# Designing a minibinder against a DUF559 domain

How can a small helical protein grip a surface crowded with positive charge? This site on a DUF559 domain-containing protein from Robiginitomaculaceae is rich in arginine, with a few nonpolar side chains scattered across its helices, strands and loops. A binder must balance salt bridges, which compete with water, against packing, which demands a matching shape.

Target sequence: MDRQTKIKLAGKLRRTQSNAEAIFWREVRGRLLAGFKFRRQVPIDKYIADFVCESIKLIVELDGHQHADAEKADMARTDVLKSKGYHVIRFWNHEVYDNLDGVIAEVLRVLEVASNREI

Starting binder, 73 residues: LEELFRAIARQVERSTVAEAEAIEDLYDDLDHRLDELAAAEGESPELRELKAFVARVGRFIAERLRREERRQQ

Computed backbone of the complex, before any changes:
């Protein structure tokens, strides 16, 4: 994919503004959240993590799916990610829509606690 | 590096949202690659300064993008 096509696609996705992942990314991209570096859609083992802060090995996952069948898969996914050294926190998509400030405050709390241990 | 930052900031302020998003993506990738380089080879004073500059540019663009999206809503 050439650079111009990539630019056009990125702008188009941003303009739809249709999902919790885009909303969350807006708050953490560019080190906006206390200077911590987040990446999105990060491959770890056989999974794609929604958001990763590698410096403290934090994964943030957003979830909008019905969960009766998904709970078992979520536990297996979390166990694998924890075995790779990551701490995983999850939020429902509706929390991002309805209480973004609370979501961000909790992420920041986790980041600050982890950062203090590593100092 | 301050004059370079100011030049970049002026260019970003004149850019469209789509252009600013593309520029932020480039700095985001560079930020990540500089972290990988520091982990692999150690962090010289020069690398530390470059990382700080790249992070500063990325944050400036991201703040502008967030401001513009609020204005469009």

All structures and binding effects here come from computational prediction, and none has been measured at the bench. The binder faces the target with helices 2 and 3. Each candidate is built from, and compared with, the parent sequence, meaning the best design so far.

## R66F

Binder Arg66, in helix 3, forms a salt bridge with target Glu27 and packs against both it and Leu32. Phenylalanine here is predicted to impair binding. The candidate has no reliable placement on the target, perhaps because a ring cannot replace the charge pairing with one of the site's rare acids.

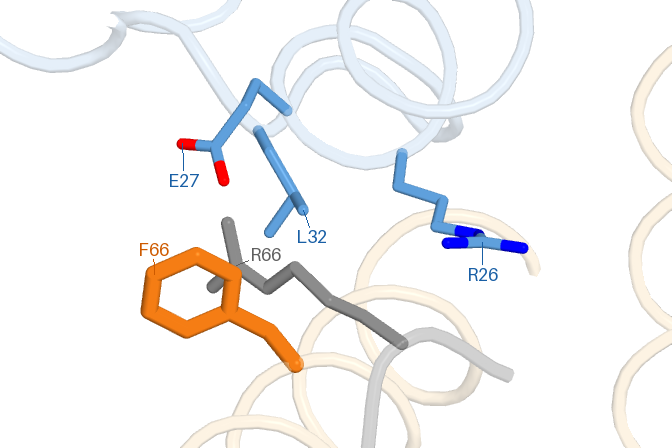
R66F near target Arg26, Glu27 and Leu32, with the old side chain gray, the new one orange and target residues blue. In every panel, a dashed line is a polar contact in that particular model; the description keeps to bonds found in a majority of the models.

## R59E

Arg59, also in binder helix 3, makes a backbone-to-backbone hydrogen bond with target Gly30. Reversing its charge is predicted to impair binding severely, and no trustworthy pose emerges. Glutamate has the same backbone, so that bond alone does not explain the result.

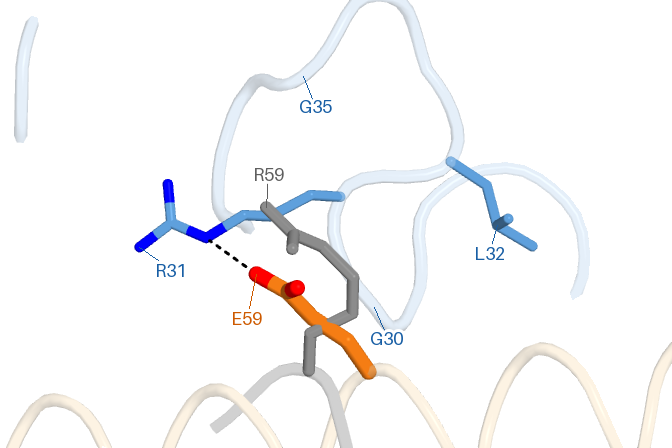
R59E beside target Gly30, Arg31, Leu32 and Gly35.

## E21Q/L26Y

In binder helix 2, Glu21 only grazes target Arg29, and Leu26 has no lasting target contact. Together the mutations are predicted to impair binding greatly. The docking becomes uncertain, and the effects of removing a charge and adding a bulky ring cannot be separated.

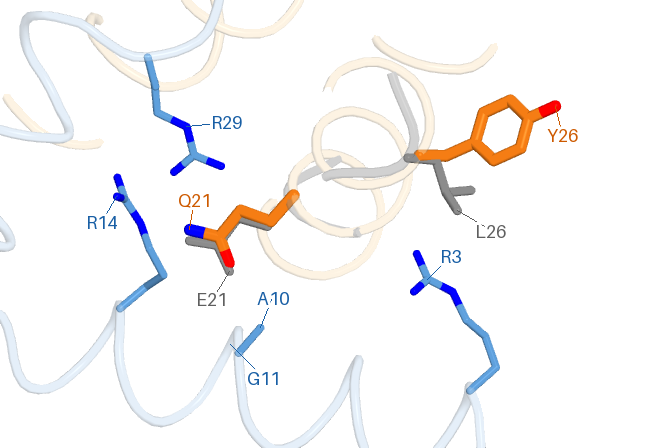
E21Q/L26Y laid onto the parent's pose, with target Arg3, Ala10, Gly11, Arg14 and Arg29.

## H32W/G58Y

Binder His32, in helix 2, rests against target Arg39, while Gly58, in helix 3, just brushes target Gly30. This candidate is predicted to impair binding.

The new tryptophan still lies on target Arg39, and the tyrosine packs against Gly30 and hydrogen-bonds to its backbone. However, the binder shifts. Its Asp31 and Asp35 gain salt bridges to target Lys37, but its Glu24 and Asp25 lose theirs to target Arg29, and Glu24 loses a hydrogen bond to the target's Gly30 backbone. The trade appears unfavorable, though neither mutation can be singled out.

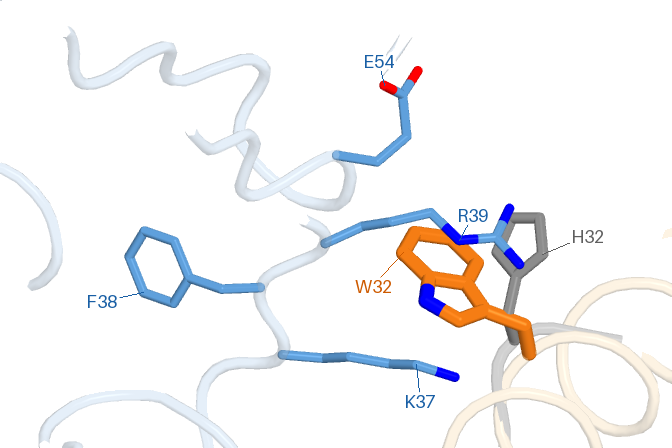
The H32W mutation of this pair, near target Lys37, Phe38, Arg39 and Glu54.

## G58W

Binder Gly58 has no side chain to extend its faint contact with target Gly30. Tryptophan in its place is predicted to improve binding, and the candidate becomes the parent sequence.

The indole packs against target Trp25, Arg29, Gly30, Arg31 and Lys37, probably filling space between the target's ring and the hydrocarbon stems of its basic side chains. The pose shifts, pairing binder Glu21 with target Arg29, and binder Asp31 and Asp35 with target Lys37. Binder Asp25 loses its bridge to target Arg29, and binder Glu24 and Asp28 lose hydrogen bonds involving backbone atoms.

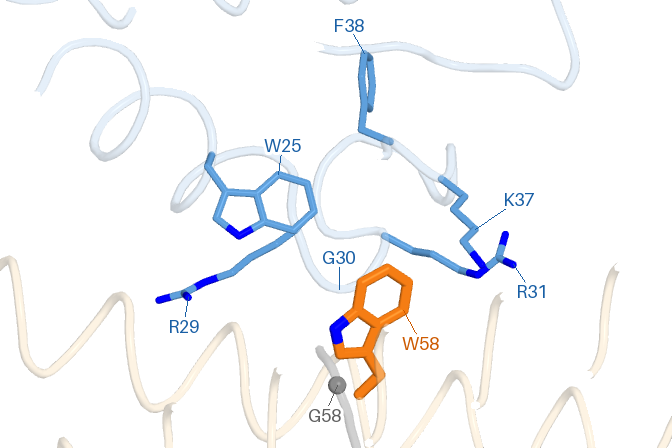
G58W among target Trp25, Arg29, Gly30, Arg31, Lys37 and Phe38.

## E24H

Glu24, in binder helix 2, lies along target Arg29 and forms a salt bridge with it. Histidine is predicted to impair binding sharply, leaving no dependable pose. In this parent, a mostly neutral ring apparently cannot make up for the lost charge.

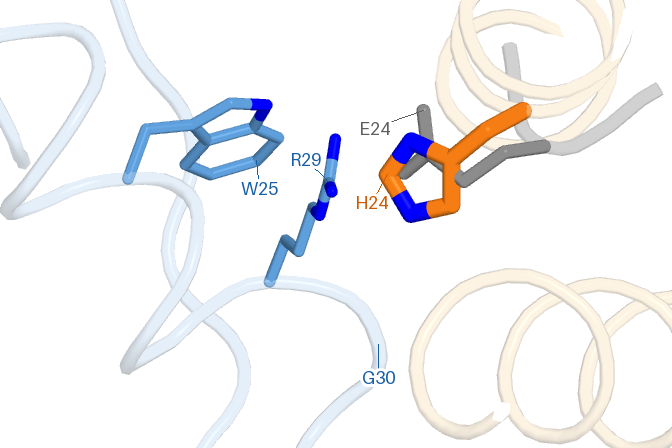
E24H beside target Trp25, Arg29 and Gly30.

## R59D

Binder Arg59 now hydrogen-bonds to the backbone of target Arg31 and packs against target Leu32. Aspartate is predicted to impair binding heavily, and the complex cannot be modelled with confidence. Both acids tried here fare badly, possibly because backbone carbonyls in this target loop favor a long hydrogen-bond donor over a carboxylate.

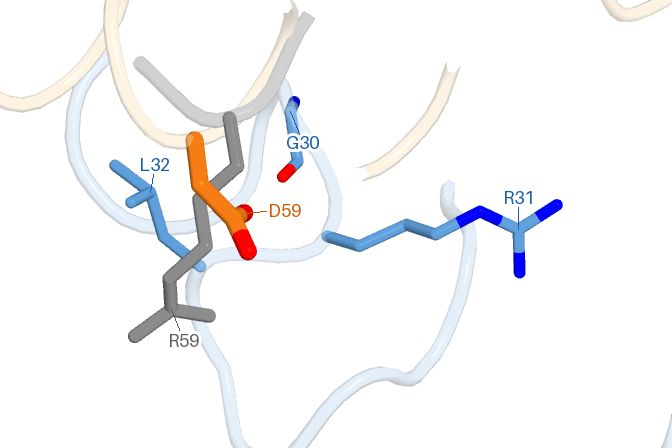
R59D laid onto the parent's pose, with target Gly30, Arg31 and Leu32.

## E24H/D28E

Binder Glu24 pairs with target Arg29, and Asp28, one turn along helix 2, packs against target Trp25. The double mutation is predicted to improve binding, and both changes pass into the parent sequence.

Binder His24 packs against target Trp25 and Arg29. Binder Glu28 keeps the Trp25 contact and reaches target Arg40 for a salt bridge, while binder Asp31 stops packing on target Lys37. Since E24H alone fares poorly in the same parent, the longer acid evidently makes the histidine workable, perhaps by supplying a replacement ionic anchor. D28E is not tested by itself.

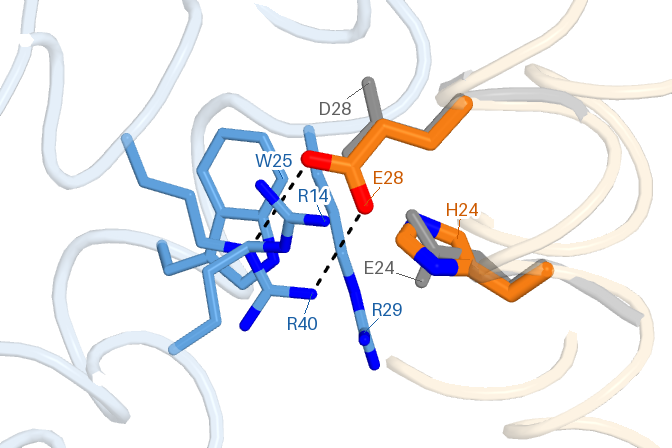
E24H/D28E with target Arg14, Trp25, Arg29 and Arg40, the old binder laid onto the new pose.

## E36Q

Glu36, in binder helix 2, makes no persistent contact with the target. Its neutral counterpart, glutamine, is predicted to impair binding. It finds no steady partner either, so contacts offer no explanation, although weaker long-range attraction to the basic surface is plausible.

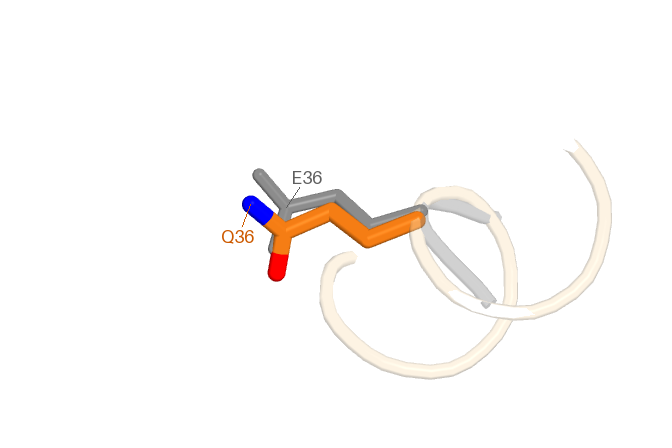
E36Q with the old binder laid onto the new pose and no target residue near enough to draw.

## H24D/E28D

Binder His24 packs against target Trp25 and Arg29, while binder Glu28 touches Trp25 and pairs with target Arg40. Aspartate at both positions is predicted to impair binding.

Binder Asp24 forms a salt bridge with target Arg29 but leaves Trp25. Binder Asp28 still touches Trp25, yet exchanges target Arg40 for a salt bridge and backbone hydrogen bond with Lys37, and binder Asp35 loses its own bridge to that lysine. Reach and packing seem to outweigh added charge, though the mutations' separate effects are unknown.

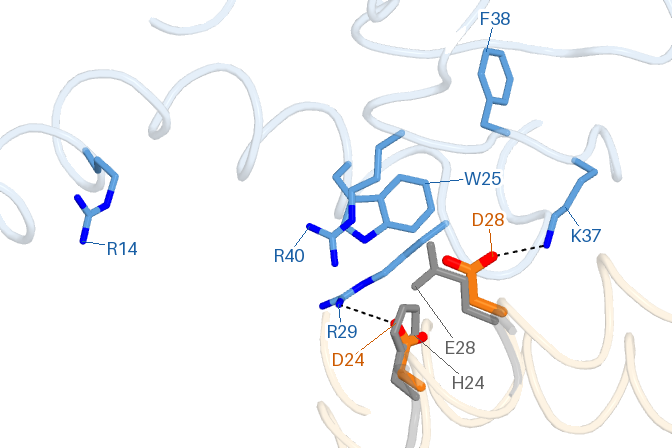
H24D/E28D with target Arg14, Trp25, Arg29, Lys37, Phe38 and Arg40.

## E69Y

Glu69, late in binder helix 3, lies against target Arg26. With tyrosine, the mutation is predicted to impair binding markedly, and no convincing pose is found. The single packing contact does little to explain so large an effect.

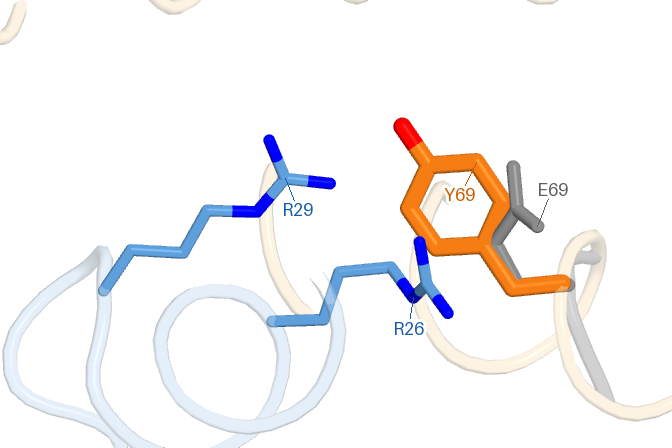
E69Y laid onto the parent's pose, near target Arg26 and Arg29.

## H32W

Binder His32 now hydrogen-bonds to target Lys37 and Arg39 and packs against the latter. Tryptophan, introduced alone, is predicted to improve binding and joins the parent sequence.

The larger ring spans target Ala10 in a helix and Arg39, Val42 and Pro43 in strand segments, probably burying a nonpolar patch that histidine leaves exposed. Binder Asp31 and Asp35 gain salt bridges to target Arg39, and Asp31 adds a backbone hydrogen bond there. Target Arg31 loses its contacts with binder Asp31 and Trp58. In H32W/G58Y, with different neighbors and another pose, this tryptophan touches only target Arg39, so its value likely depends on context.

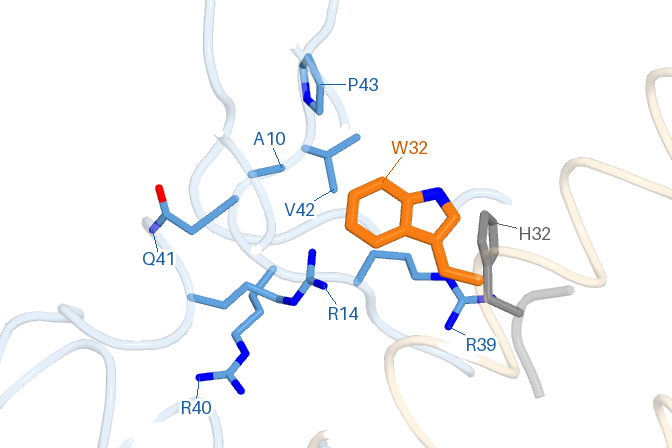
H32W among target Ala10, Arg14, Arg39, Arg40, Gln41, Val42 and Pro43.

## E69Y with Trp32 in the binder

In the current parent, binder Glu69 packs against target Arg26 and forms salt bridges with Arg26 and Arg29. Tyrosine is predicted to leave binding essentially unchanged and is not adopted.

The ring keeps only the Arg26 packing. Binder Arg70 gains a salt bridge to target Glu27 and binder Arg59 a hydrogen bond to the target's Arg31 backbone, while binder Trp32 slips off target Pro43. These gains may offset the losses, or this parent may simply be anchored firmly enough to tolerate what the earlier one cannot.

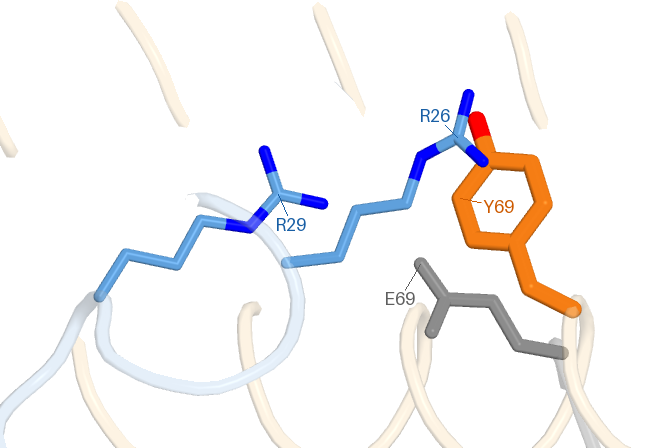
E69Y beside target Arg26 and Arg29.

## E36W

Binder Glu36 now forms a salt bridge with target Arg3. Replacing it with tryptophan is predicted to impair binding substantially. The ring makes no lasting target contact. As with glutamine, the loss of negative charge is a likely cause.

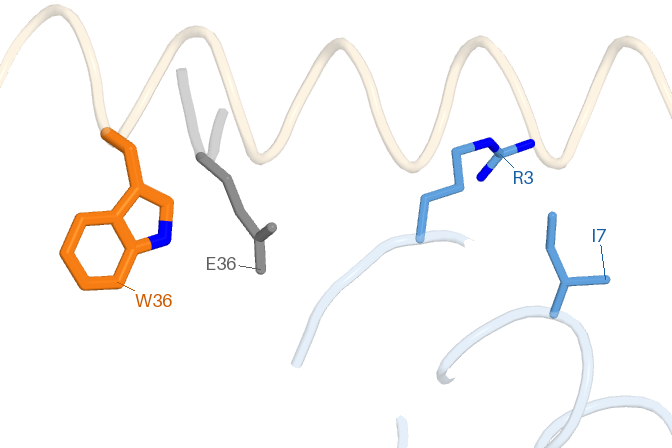
E36W near target Arg3 and Ile7.

## L30I

Leu30, in binder helix 2, has no stable contact with the target. Isoleucine is predicted to make little difference to binding, and the parent sequence stays. The new side chain also remains clear of the target, as might be expected of a conservative swap outside the interface.

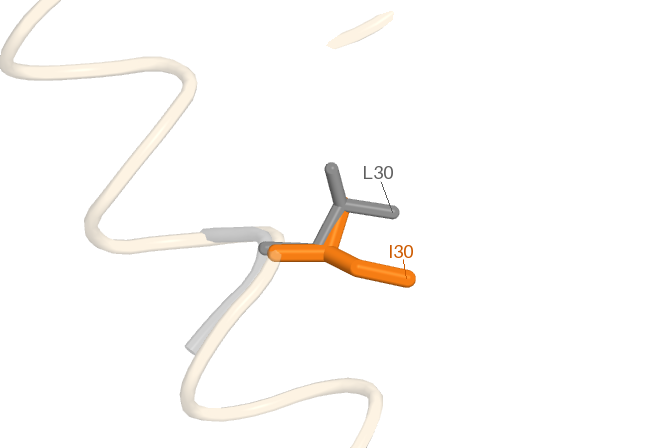
L30I, with no target residue close enough to draw.

## D25E/E28Q

Binder Asp25 pairs with target Arg40, while binder Glu28 bridges to target Arg14 and Arg40 and packs against Trp25. Lengthening the first and neutralizing the second is predicted to impair binding drastically. No credible pose remains. Disruption of this charge network is a reasonable inference, but either mutation could be responsible.

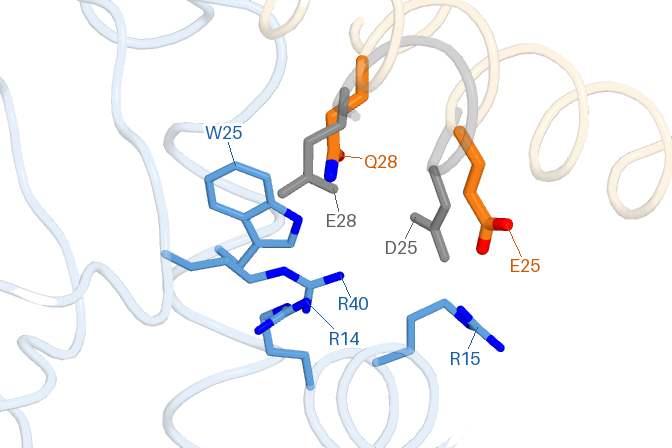
D25E/E28Q near target Arg14, Arg15, Trp25 and Arg40.

## W58I

Binder Trp58 packs against target Trp25, Arg29, Gly30 and Lys37. Isoleucine is predicted to impair binding by a wide margin. It merely skims target Gly30, much as glycine does in the starting design. Binder Glu28 also loses its bridge to target Arg40, and binder Glu63 its packing on target Leu32. Hydrophobicity alone seems insufficient without the indole's breadth.

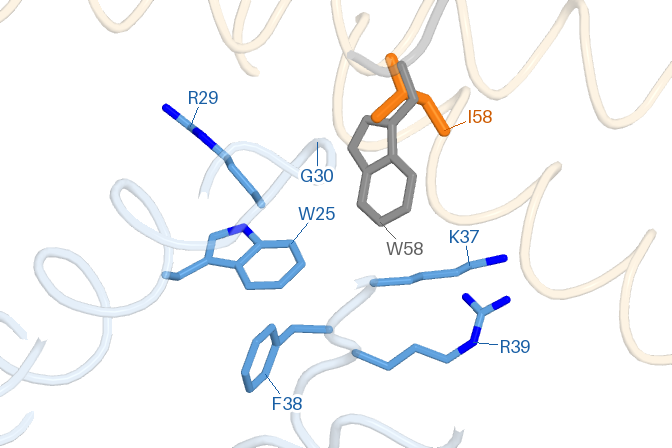
W58I among target Trp25, Arg29, Gly30, Lys37, Phe38 and Arg39.

## H24Y

Binder His24 sits against target Trp25 and Arg29. Tyrosine is predicted to impair binding strongly. It keeps both contacts and adds a hydrogen bond to the target's Gly30 backbone, while binder Glu69 loses its packing on target Arg26. The local contacts do not account for this outcome, though the larger ring might disturb how the binder sits.

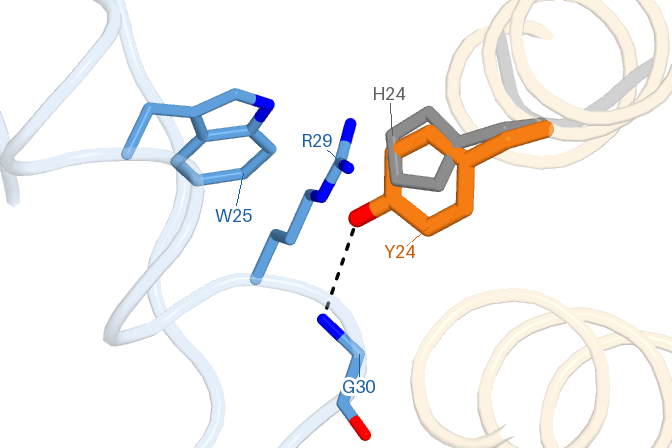
H24Y beside target Trp25, Arg29 and Gly30.

## The resulting design

The best design carries E24H/D28E/H32W/G58W. It is predicted to bind far better than the starting binder, and its interface is modelled with confidence.

Final sequence: LEELFRAIARQVERSTVAEAEAIHDLYEDLDWRLDELAAAEGESPELRELKAFVARVWRFIAERLRREERRQQ

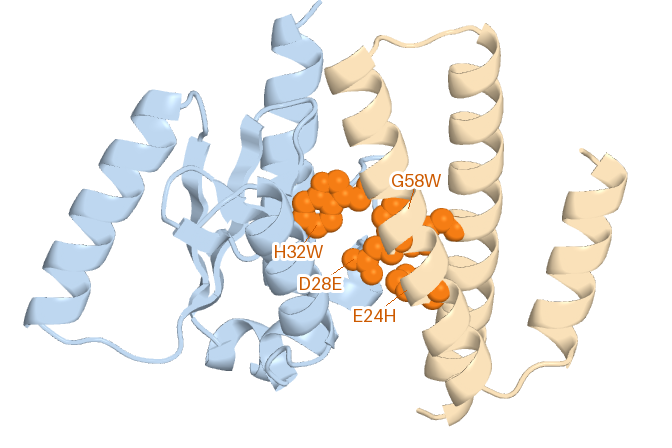
The whole final complex, with the target pale blue, the binder pale orange and side chains that differ from the start as orange spheres.

## What this target wants

The predictions favor broad aromatic anchors surrounded by well-placed acids. Binder Trp58 fills the space beside target Trp25 and the Arg29–Gly30 loop, and binder Trp32 covers target Ala10, Arg39, Val42 and Pro43. Histidine suits binder position 24 when accompanied by Glu28, which reaches target Arg14 and Arg40.

The other acids of binder helix 2 meet the basic surface: Glu21 pairs with target Arg29, Asp25 with Arg40, Asp29 with Arg14, Asp31 and Asp35 with Lys37 and Arg39, and Glu36 with Arg3. In binder helix 3, the predictions favor keeping Arg59 beside target Gly30 and Arg66 opposite target Glu27. Binder Ala62, Glu63 and Leu65 add packing around target Arg29 and Leu32, and glutamate is the safer choice at binder position 69.

In the binder, the predictions argue against acids at 59, phenylalanine at 66, isoleucine at 58, tyrosine at 24 and loss of charge at 36. They also disfavor the paired changes tried in helix 2 that shorten or neutralize Glu28. Because one mutation can fare differently in different parents, each preference is best judged together with its neighbors.